# Designing an antibody Fv against phosphoglycolate phosphatase

The target is phosphoglycolate phosphatase from Pseudomonadota: MTRIVFDLDGTLIDSAADVQGIANALLPPDQPPLTLAETRAFMGEGVPTFLQRMIAARGLDPEGYDTLHKGFLARYDTAVGQTTAYPGVAETLESLRAAGHRLGVCTNKPARPARAVLAHLGLAEYFDVMLGGDSLPQRKPDPAPLLAILANLGDTHALYVGDSETDAATAHAAAVPFLLFTEGYPKGPAEAIDCAGRFSRFAELPDLVAELG

The starting heavy chain (HC) and light chain (LC), each numbered sequentially: VH: DVQLQESGPSLVKPSQTLSLTCSVTGDFSKDEPWSWIRKFPGNRLEYMGYVFNPTFTNYNPSLKSRISITRDTSKNQYYLDLNSVTTEDTATYYCANGILKYWGQGTLVTVSA VL: DIVLTQSPATLSVTPGNSVSLSCRASQSIAITLHWYQQKSHESPRLLIKYRKQRASGIPSRFSGSGSGTDFTLSINSVETEDFGMYFCQQGVNRRFTFGGGTKLEIK

A model of the two together, with the target as the first chain:
């Protein structure tokens, strides 16, 4: 039995289009909309960091942050309509559970929208525990949320699966082997990310887990 | 790439505190653990502990009452304090980054009267 | 703590021959075993991570294998620059330990 914890956005789900829609609904009408590429570049470190990056990229008044934050959160729970799981995710999660592994989610996405998207995609049933970005005082890359999830899943032989530098840093700080999904939202070159293994299709993951577990 | 350089005294008297600095330059990520490791005479390596941003620490339990690892990110510096040293703390001290990919050159510290 | 026992303590080899270095863990560490080389008057250098993955810039003559408690570093056709100390290391549950080392020396 291996404890396997997943990041959400850019790892299990491709959610950038829905986040883009939220951001563009909040921008003043005279500002250029965020592109999908910009949205991906701003994602991964939580809503406060996303908004700070958006404010900087569009030269918005920093005093407007609280209004943007409230508006973002108000839309986040329902913004699931353009979000899909990456190919093979559901089948892979089912296979890992059938092999006796225990699964969790560690995301900087707030817990309520994270639960909403997992329920919308029919993925919630595969996970024994999930922590969102507002579940603890600490967020990734601090190892605390990952360590808390792992303690709930049992003991020994843990893996963390993610797509970004933030996920790698979290795993390194927790001393947990990191598996990199290469088709998500990295900020820099994926080959520069230190990991125990890497994969581009979820169908590959059960074999990697068997090799590393 | 990252470059690490240890600095501090080469000679410390018993019962004193050993204080070392690791100075870091290059393409440096603050989101990696920063470790201290020492090598005793006879080539035995001992992992001492690490600090991670902002205040997470992990110390070797055998040193837990004597060790402090801290950081000043504005200066790109990481510090080791080892209290109440004895001659058995004579070793070459290294700082290292992340999953121990980058190591400093090491500094020999001798503890003697 | 998990104890890593390396054997042999010293291994004498003629350049061109192949060698294997052993690291045994006191309990299972799955595949979380790393290998370092330290040449005389140099800092340790990461060779192999996660039992078998060569670090960047490490020649293909170095390879690693094993799982659980028994791990091996193999050097195919030893070259003169390969002489020095070799250490294994693990970090399960953030309790990092090193093996006692194997000295590889010229026969």
């Amino acid at each position: 039995m291996t404890r396997i914890v997943f990041d959400l956005d850019g790892t299990l789900i491709d959610s950038a289009a829905d986040v883009q829609g939220i951001a563009n609904a909040l921008l003043p009408p005279d500002q250029p909309p965020l592109t999908l590429a910009e949205t991906r570049a701003f994602m991964g470190e939580g809503v406060p960091t996303f908004l700070q990056r958006m404010i900087a990229a569009r030269g918005l008044d920093p005093e407007g942050y609280d209004t943007l934050h409230k508006g973002f959160l108000a839309r986040y729970d329902t913004a699931v309509g353009q979000t899909t799981a990456y190919p093979g995710v559901a089948e892979t999660l089912e296979s890992l559970r059938a092999a006796g592994h225990r699964l969790g989610v560690c995301t900087n996405k707030p817990a309520r929208p994270a639960r909403a998207v997992l329920a919308h995609l029919g993925l919630a049933e595969y996970f024994d525990v999930m922590l969102g970005g507002d579940s603890l005082p600490q967020r990734k890359p601090d190892p605390a949320p990952l360590l808390a999830i792992l303690a709930n899943l049992g003991d020994t032989h843990a893996l963390y699966v993610g797509d970004s530098e933030t996920d790698a840093a979290t795993a390194h700080a927790a001393a947990v082997p990191f598996l990199l999904f290469t088709e998500g939202y990295p900020k820099g070159p994926a080959e520069a990310i230190d990991c125990a293994g890497r994969f581009s299709r979820f169908a590959e993951l059960p074999d990697l887990v068997a090799e590393l577990g | 790439d990252v470059q690490l350089q240890e600095s501090g005294p080469s000679l410390v008297k018993p019962s004193q505190t050993l204080s070392l600095t690791c100075s870091v330059t290059g393409d440096f990520s603050k989101d990696e653990p920063w470790s201290w490791i020492r090598k005793f005479p006879g080539n035995r390596l001992e992992y001492m502990g690490y600090v991670f941003n902002p205040t997470f620490t992990n110390y070797n339990p055998s040193l837990k009452s004597r060790i402090s690892i801290t950081r000043d990110t504005s200066k790109n510096q990481y510090y080791l304090d080892l209290n109440s040293v004895t001659t058995e703390d004579t070793a070459t001290y290294y700082c290292a980054n992340g999953i121990l990919k980058y190591w400093g050159q090491g500094t020999l510290v001798t503890v003697s009267a | 703590d998990i104890v890593l026992t390396q054997s042999p303590a010293t291994l004498s080899v003629t350049p061109g021959n192949s060698v294997s270095l052993s690291c045994r863990a006191s309990q299972s560490i799955a595949i979380t075993l790393h290998w370092y080389q330290q040449k005389s008057h140099e800092s340790p250098r990461l060779l192999i991570k996660y039992r078998k993955q060569r670090a960047s810039g490490i020649p293909s003559r170095f390879s690693g294998s094993g799982s659980g408690t028994d791990f091996t570093l193999s050097i195919n056709s030893v070259e003169t620059e390969d002489f020095g100390m070799y250490f294994c290391q693990q970090g399960v549950n953030r309790r990092f330990t090193f093996g006692g080392g194997t000295k590889l020396e010229i026969k």

All structures and binding changes here are computational predictions, not measurements.

## The edge of CDR-L2

What happens with Q to M at LC position 53? The replacement is expected to enhance affinity. The glutamine hydrogen-bonds to the backbone of target A196, whereas methionine packs against that residue. A flexible nonpolar chain may suit this spot because it costs less to pull out of water. This candidate becomes the best design so far.

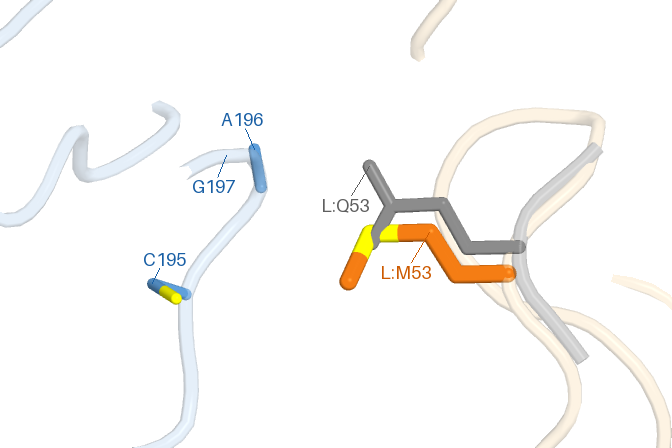
Q to M at LC position 53 beside target C195, A196 and G197, with the old side chain gray, the new one orange and the target blue. These views use one predicted model apiece and draw its polar contacts as dashes; the text goes by what most predictions agree on, which may be fewer bonds.

## CDR-H2 and the surrounding loops

How does F to T at HC position 52 fare, together with I to D at LC position 31? Predicted binding is much weaker. HC F52 covers target P141, D142, P143 and A173, and LC I31 touches target L212. The candidate has no reliable modelled pose, but both replacements remove nonpolar surface, and either could be responsible.

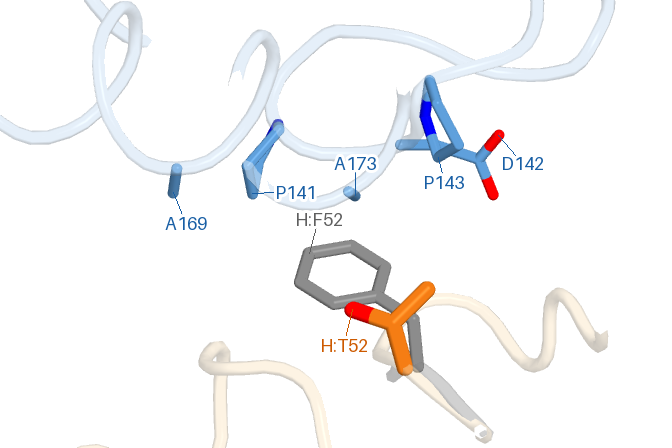
F to T at HC position 52, overlaid on the earlier pose, near target P141, D142, P143 and A173.

What about D to K at HC position 31 with R to Y at LC position 94? The pair is expected to reduce affinity sharply. The lysine forms a salt bridge with target E45 and rests on P141, which the aspartate only grazes. In CDR-L3, tyrosine keeps the arginine's contacts with target L147, A174 and A175. These contacts do not explain the loss.

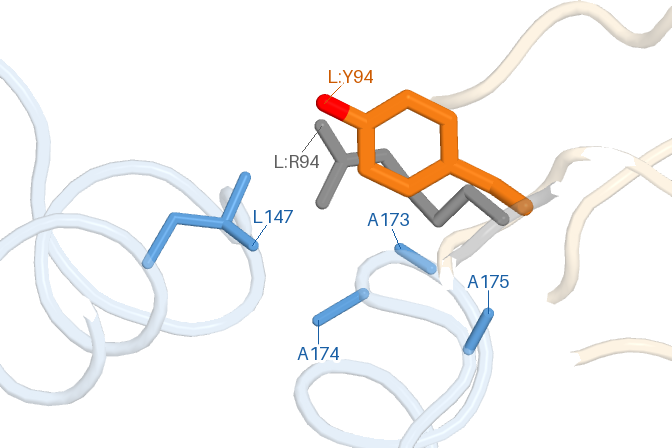
R to Y at LC position 94 beside target L147, A174 and A175.

Suppose F to Y at HC position 52 accompanies K to V at LC position 49? Predicted binding is far weaker. The tyrosine hydrogen-bonds to the backbone of target P141 and D142 and retains most of the old packing. Valine, in the framework, gives up the lysine's salt bridge to target D194, although HC K101 picks one up. Losing that lysine or burying a hydroxyl could each be costly.

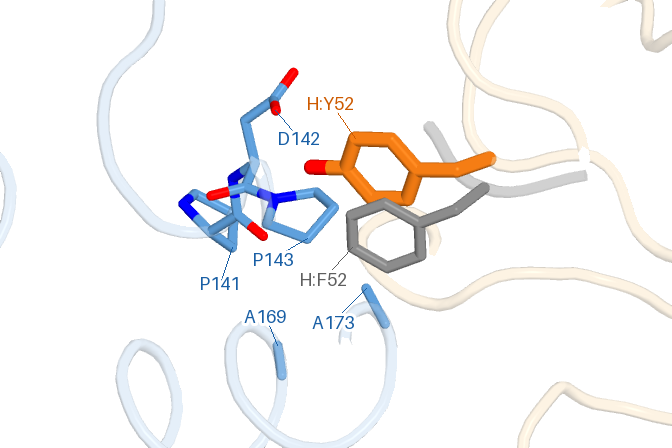
F to Y at HC position 52 among target P141, D142, P143 and A173.

What does N to Y at HC position 53 do alone? It is expected to reduce affinity. The asparagine brushes target D142, while tyrosine finds no lasting contact. The ring seems to add bulk without gaining a partner.

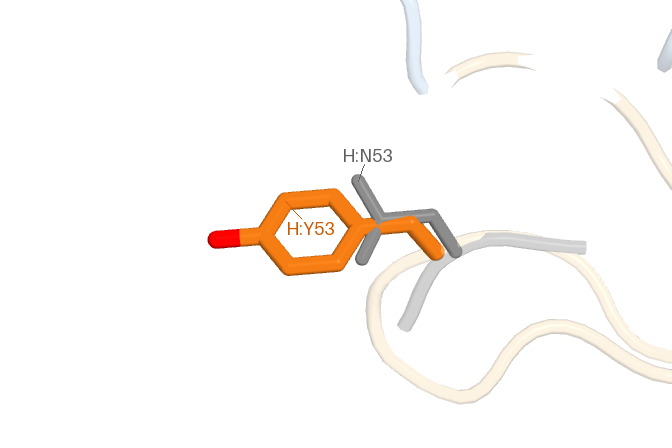
N to Y at HC position 53, with no target residue near enough to be drawn.

## The light-chain face

How does Y to Q at LC position 50 affect things? Predicted binding drops steeply, and no dependable pose emerges. This CDR-L2 tyrosine lies against target P177, C195 and A196. Aromatic rings pack well on proline, and a narrow, polar glutamine probably cannot replace that surface.

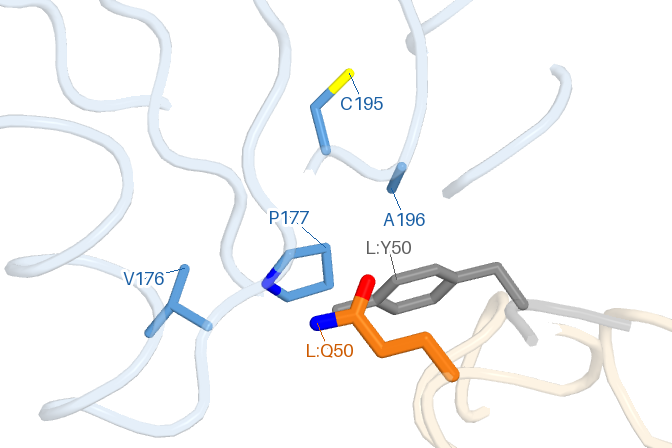
Y to Q at LC position 50 near target P177, C195 and A196.

What follows from R to L at LC position 94? Predicted binding is weaker. Leucine touches the same target L147, A174 and A175, so the contacts offer no clear cause. Arginine's long stem may fit this patch better while leaving its charged tip in water.

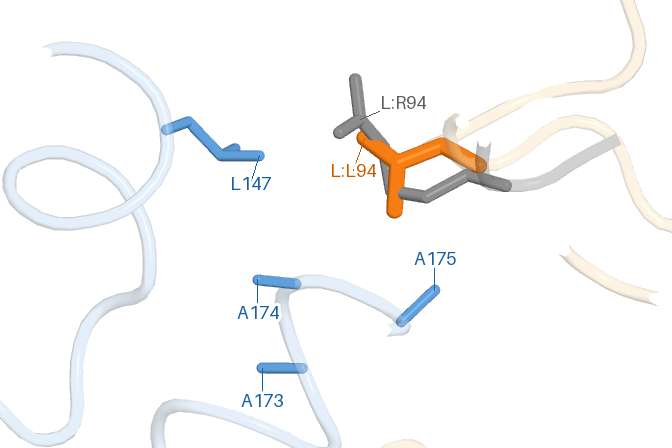
R to L at LC position 94 next to target L147, A174 and A175.

And R to V at LC position 94? A large reduction in affinity is expected, and the complex cannot be modelled with confidence. Short, branched valine may fail to span the patch that arginine and leucine both reach.

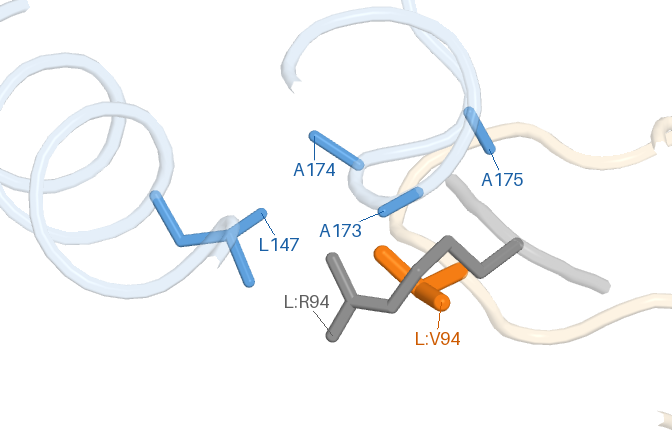
R to V at LC position 94, shown with target L147, A174 and A175.

What if F to Y at HC position 52 is paired with G to L at LC position 91? Predicted binding is much weaker, with an uncertain pose. The CDR-L3 glycine only skims target A175. Leucine might crowd it, or the added hydroxyl at HC position 52 might disturb packing on target P141 to P143. Neither replacement is tested alone.

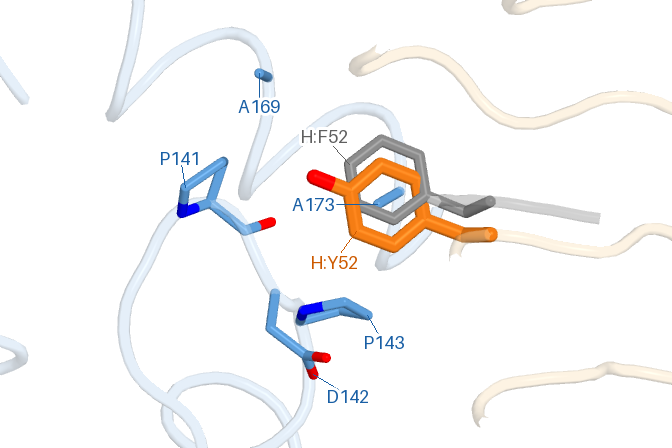
F to Y at HC position 52 near target P141, D142, P143 and A173.

How do K to H at HC position 101 and R to Y at LC position 51 work together? They are expected to reduce affinity greatly. In CDR-H3, histidine packs against target D194, which the lysine hardly touches in the best design so far. Tyrosine loses the arginine's salt bridge to target E211. Removing two positive charges near acidic residues plausibly outweighs the new packing of LC I31 and T32 on target P177.

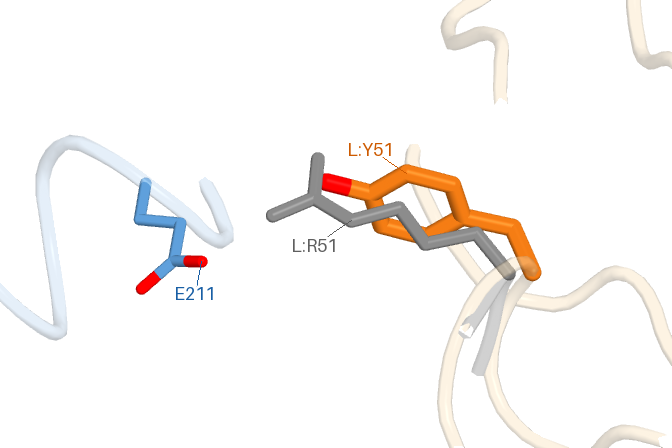
R to Y at LC position 51 beside target E211.

## CDR-L1, CDR-L3 and the heavy-chain loops

What comes of P to E at HC position 54 with I to F at LC position 31? Predicted binding is stronger. The isoleucine reaches only target L212, whereas phenylalanine also covers L159 and P177, suggesting that it fills a hydrophobic patch. The proline grazes target D142 and the glutamate makes no steady contact, but neighboring HC N53 now hydrogen-bonds to D142. LC R51 loses its salt bridge. Either replacement may contribute, and both join the best design so far.

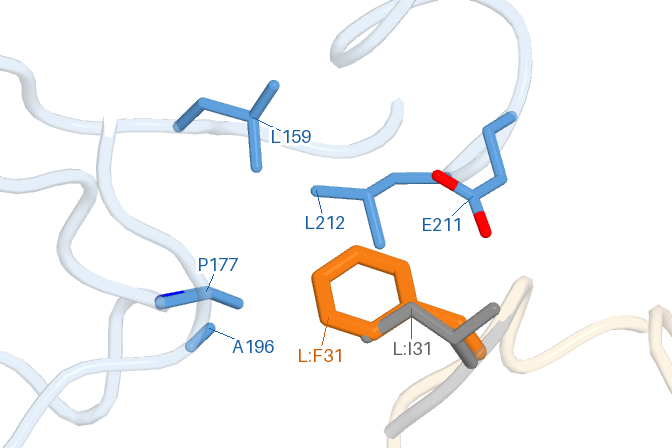
I to F at LC position 31 among target L159, P177 and L212.

Now what about G to Q at LC position 91 with R to L at LC position 94? Predicted binding is about the same. Glutamine, like glycine, just skims target A175, and leucine preserves the arginine's contacts. HC E32 gains a hydrogen bond to target H172, and LC T32 packs on P177. These gains may offset the leucine's earlier cost, though the parent design also differs. Neither replacement is kept.

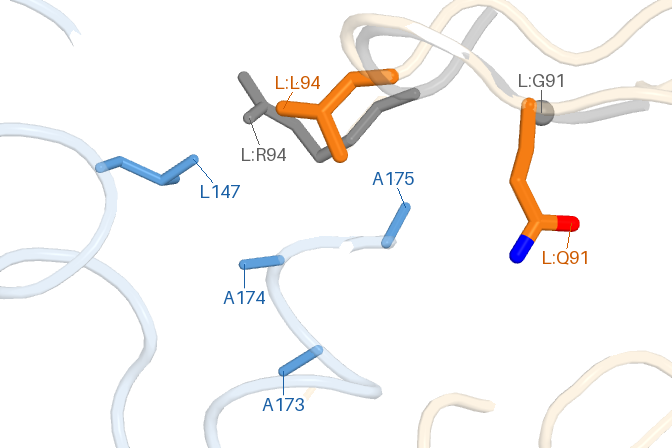
G to Q at LC position 91 and R to L at LC position 94, near target L147, A174 and A175.

How does CDR-H1 respond to S to N at HC position 29 and D to N at HC position 31? The pair is expected to enhance affinity. Position 29 has no steady target contact before or after. HC N31 settles on target P141, which the aspartate only brushes, and HC K101 regains its salt bridge to D194. A neutral amide may sit more easily against proline, though the two effects cannot be separated. This is now the best design so far.

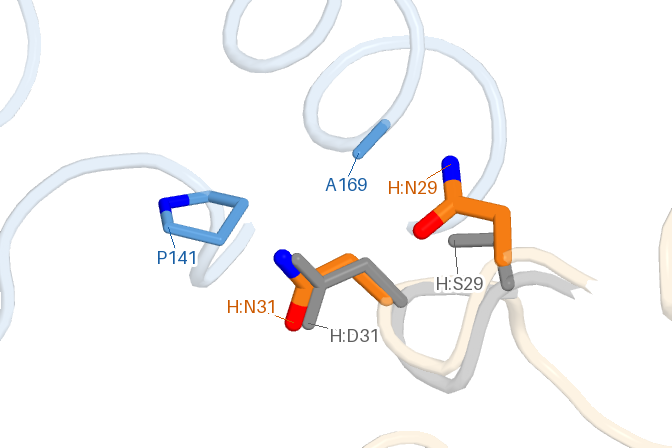
S to N at HC position 29 and D to N at HC position 31, with target P141 and A169.

What is the effect of F to H at HC position 52 with F to L at HC position 56? Predicted binding is far weaker, leaving no trustworthy pose. The two phenylalanines flank target P143, with HC F56 also reaching L147. A more polar ring and a smaller side chain probably cover this surface poorly.

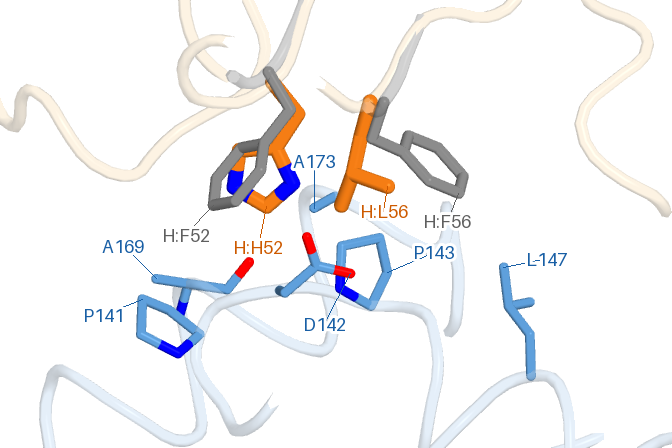
F to H at HC position 52 and F to L at HC position 56, overlaid on the earlier pose, near target P143, L147 and A173.

Where does P to T at HC position 33 lead? Expected affinity is essentially unchanged. Proline touches target H172 and A173, and threonine keeps only A173. HC N31 also loses contact with target P141, and HC F52 and N53 with D142, so these contacts appear individually dispensable. The proline stays.

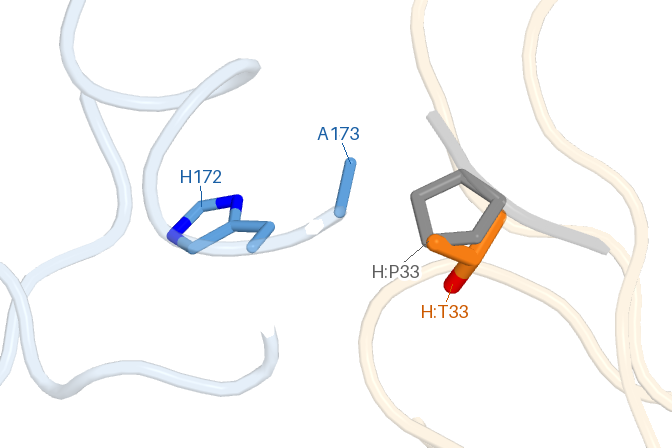
P to T at HC position 33 beside target H172 and A173.

What about N to L at HC position 53 with F to I at LC position 31? Predicted binding is weaker. Leucine trades the hydrogen bond to target D142 for packing on P141 and D142. Isoleucine keeps target L212 but loses L159, P177 and A196, while LC R51 recovers its salt bridge. The result fits a preference for the larger ring, but the leucine may share the blame.

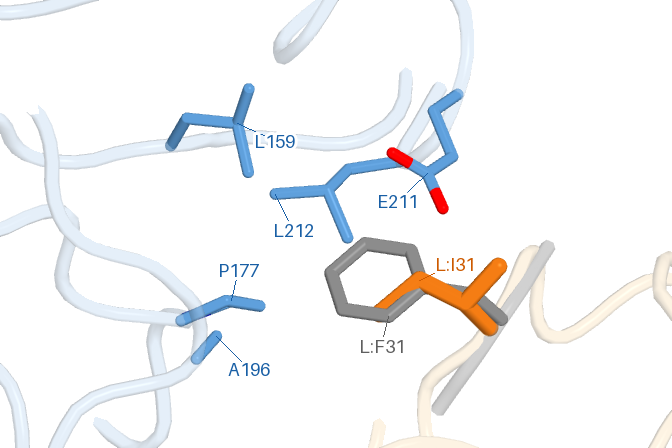
F to I at LC position 31 near target L159, P177, A196 and L212.

What happens with E to L at HC position 32? Predicted binding holds roughly level. Leucine packs on target H172, which the glutamate barely reaches, while HC K101 loses its salt bridge to D194. The two effects may cancel, and the glutamate is retained.

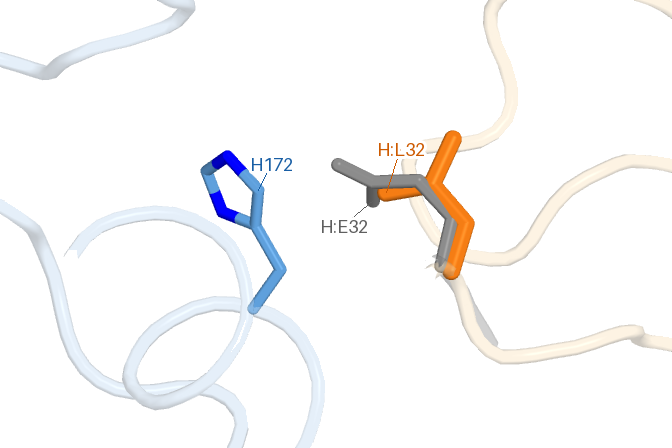
E to L at HC position 32 beside target H172.

## The whole interface

The best design overall carries S to N at HC position 29, D to N at HC position 31, P to E at HC position 54, I to F at LC position 31 and Q to M at LC position 53. Its modelled interface is confident, and its predicted binding is far stronger than the starting design's.

Its sequence is: VH: DVQLQESGPSLVKPSQTLSLTCSVTGDFNKNEPWSWIRKFPGNRLEYMGYVFNETFTNYNPSLKSRISITRDTSKNQYYLDLNSVTTEDTATYYCANGILKYWGQGTLVTVSA VL: DIVLTQSPATLSVTPGNSVSLSCRASQSIAFTLHWYQQKSHESPRLLIKYRKMRASGIPSRFSGSGSGTDFTLSINSVETEDFGMYFCQQGVNRRFTFGGGTKLEIK

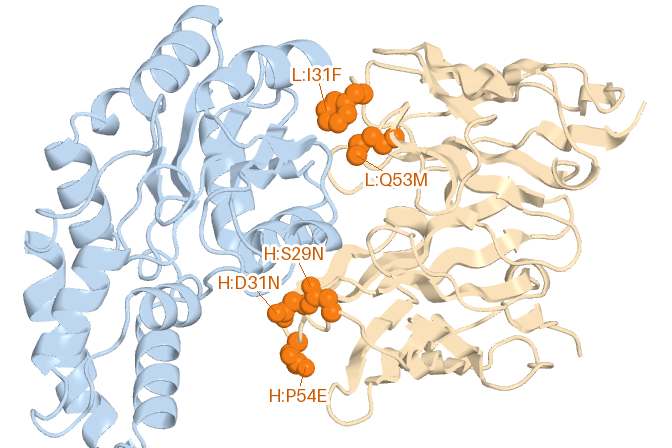
The final complex, with the target pale blue, the binder pale orange and side chains that differ from the start as orange spheres.

The predictions favor aromatic cover on two proline-bearing patches: HC F52 and F56 around target P143, and LC F31 and Y50 around target P177, with LC M53 on neighboring A196. Of these rings, only LC Y50 is tested alone. They also favor a long arginine at LC position 94 against target L147 and A174, small neutral amides at HC positions 31 and 53 near target P141 and D142, and, more tentatively, basic residues at LC positions 49 and 51 and HC position 101 facing target D194 and E211.

HC positions 32 and 33 tolerate the replacements tried. The predictions argue against shrinking the key rings or making them more polar, against valine at LC position 94, and against bulky hydrophobic residues at HC position 53.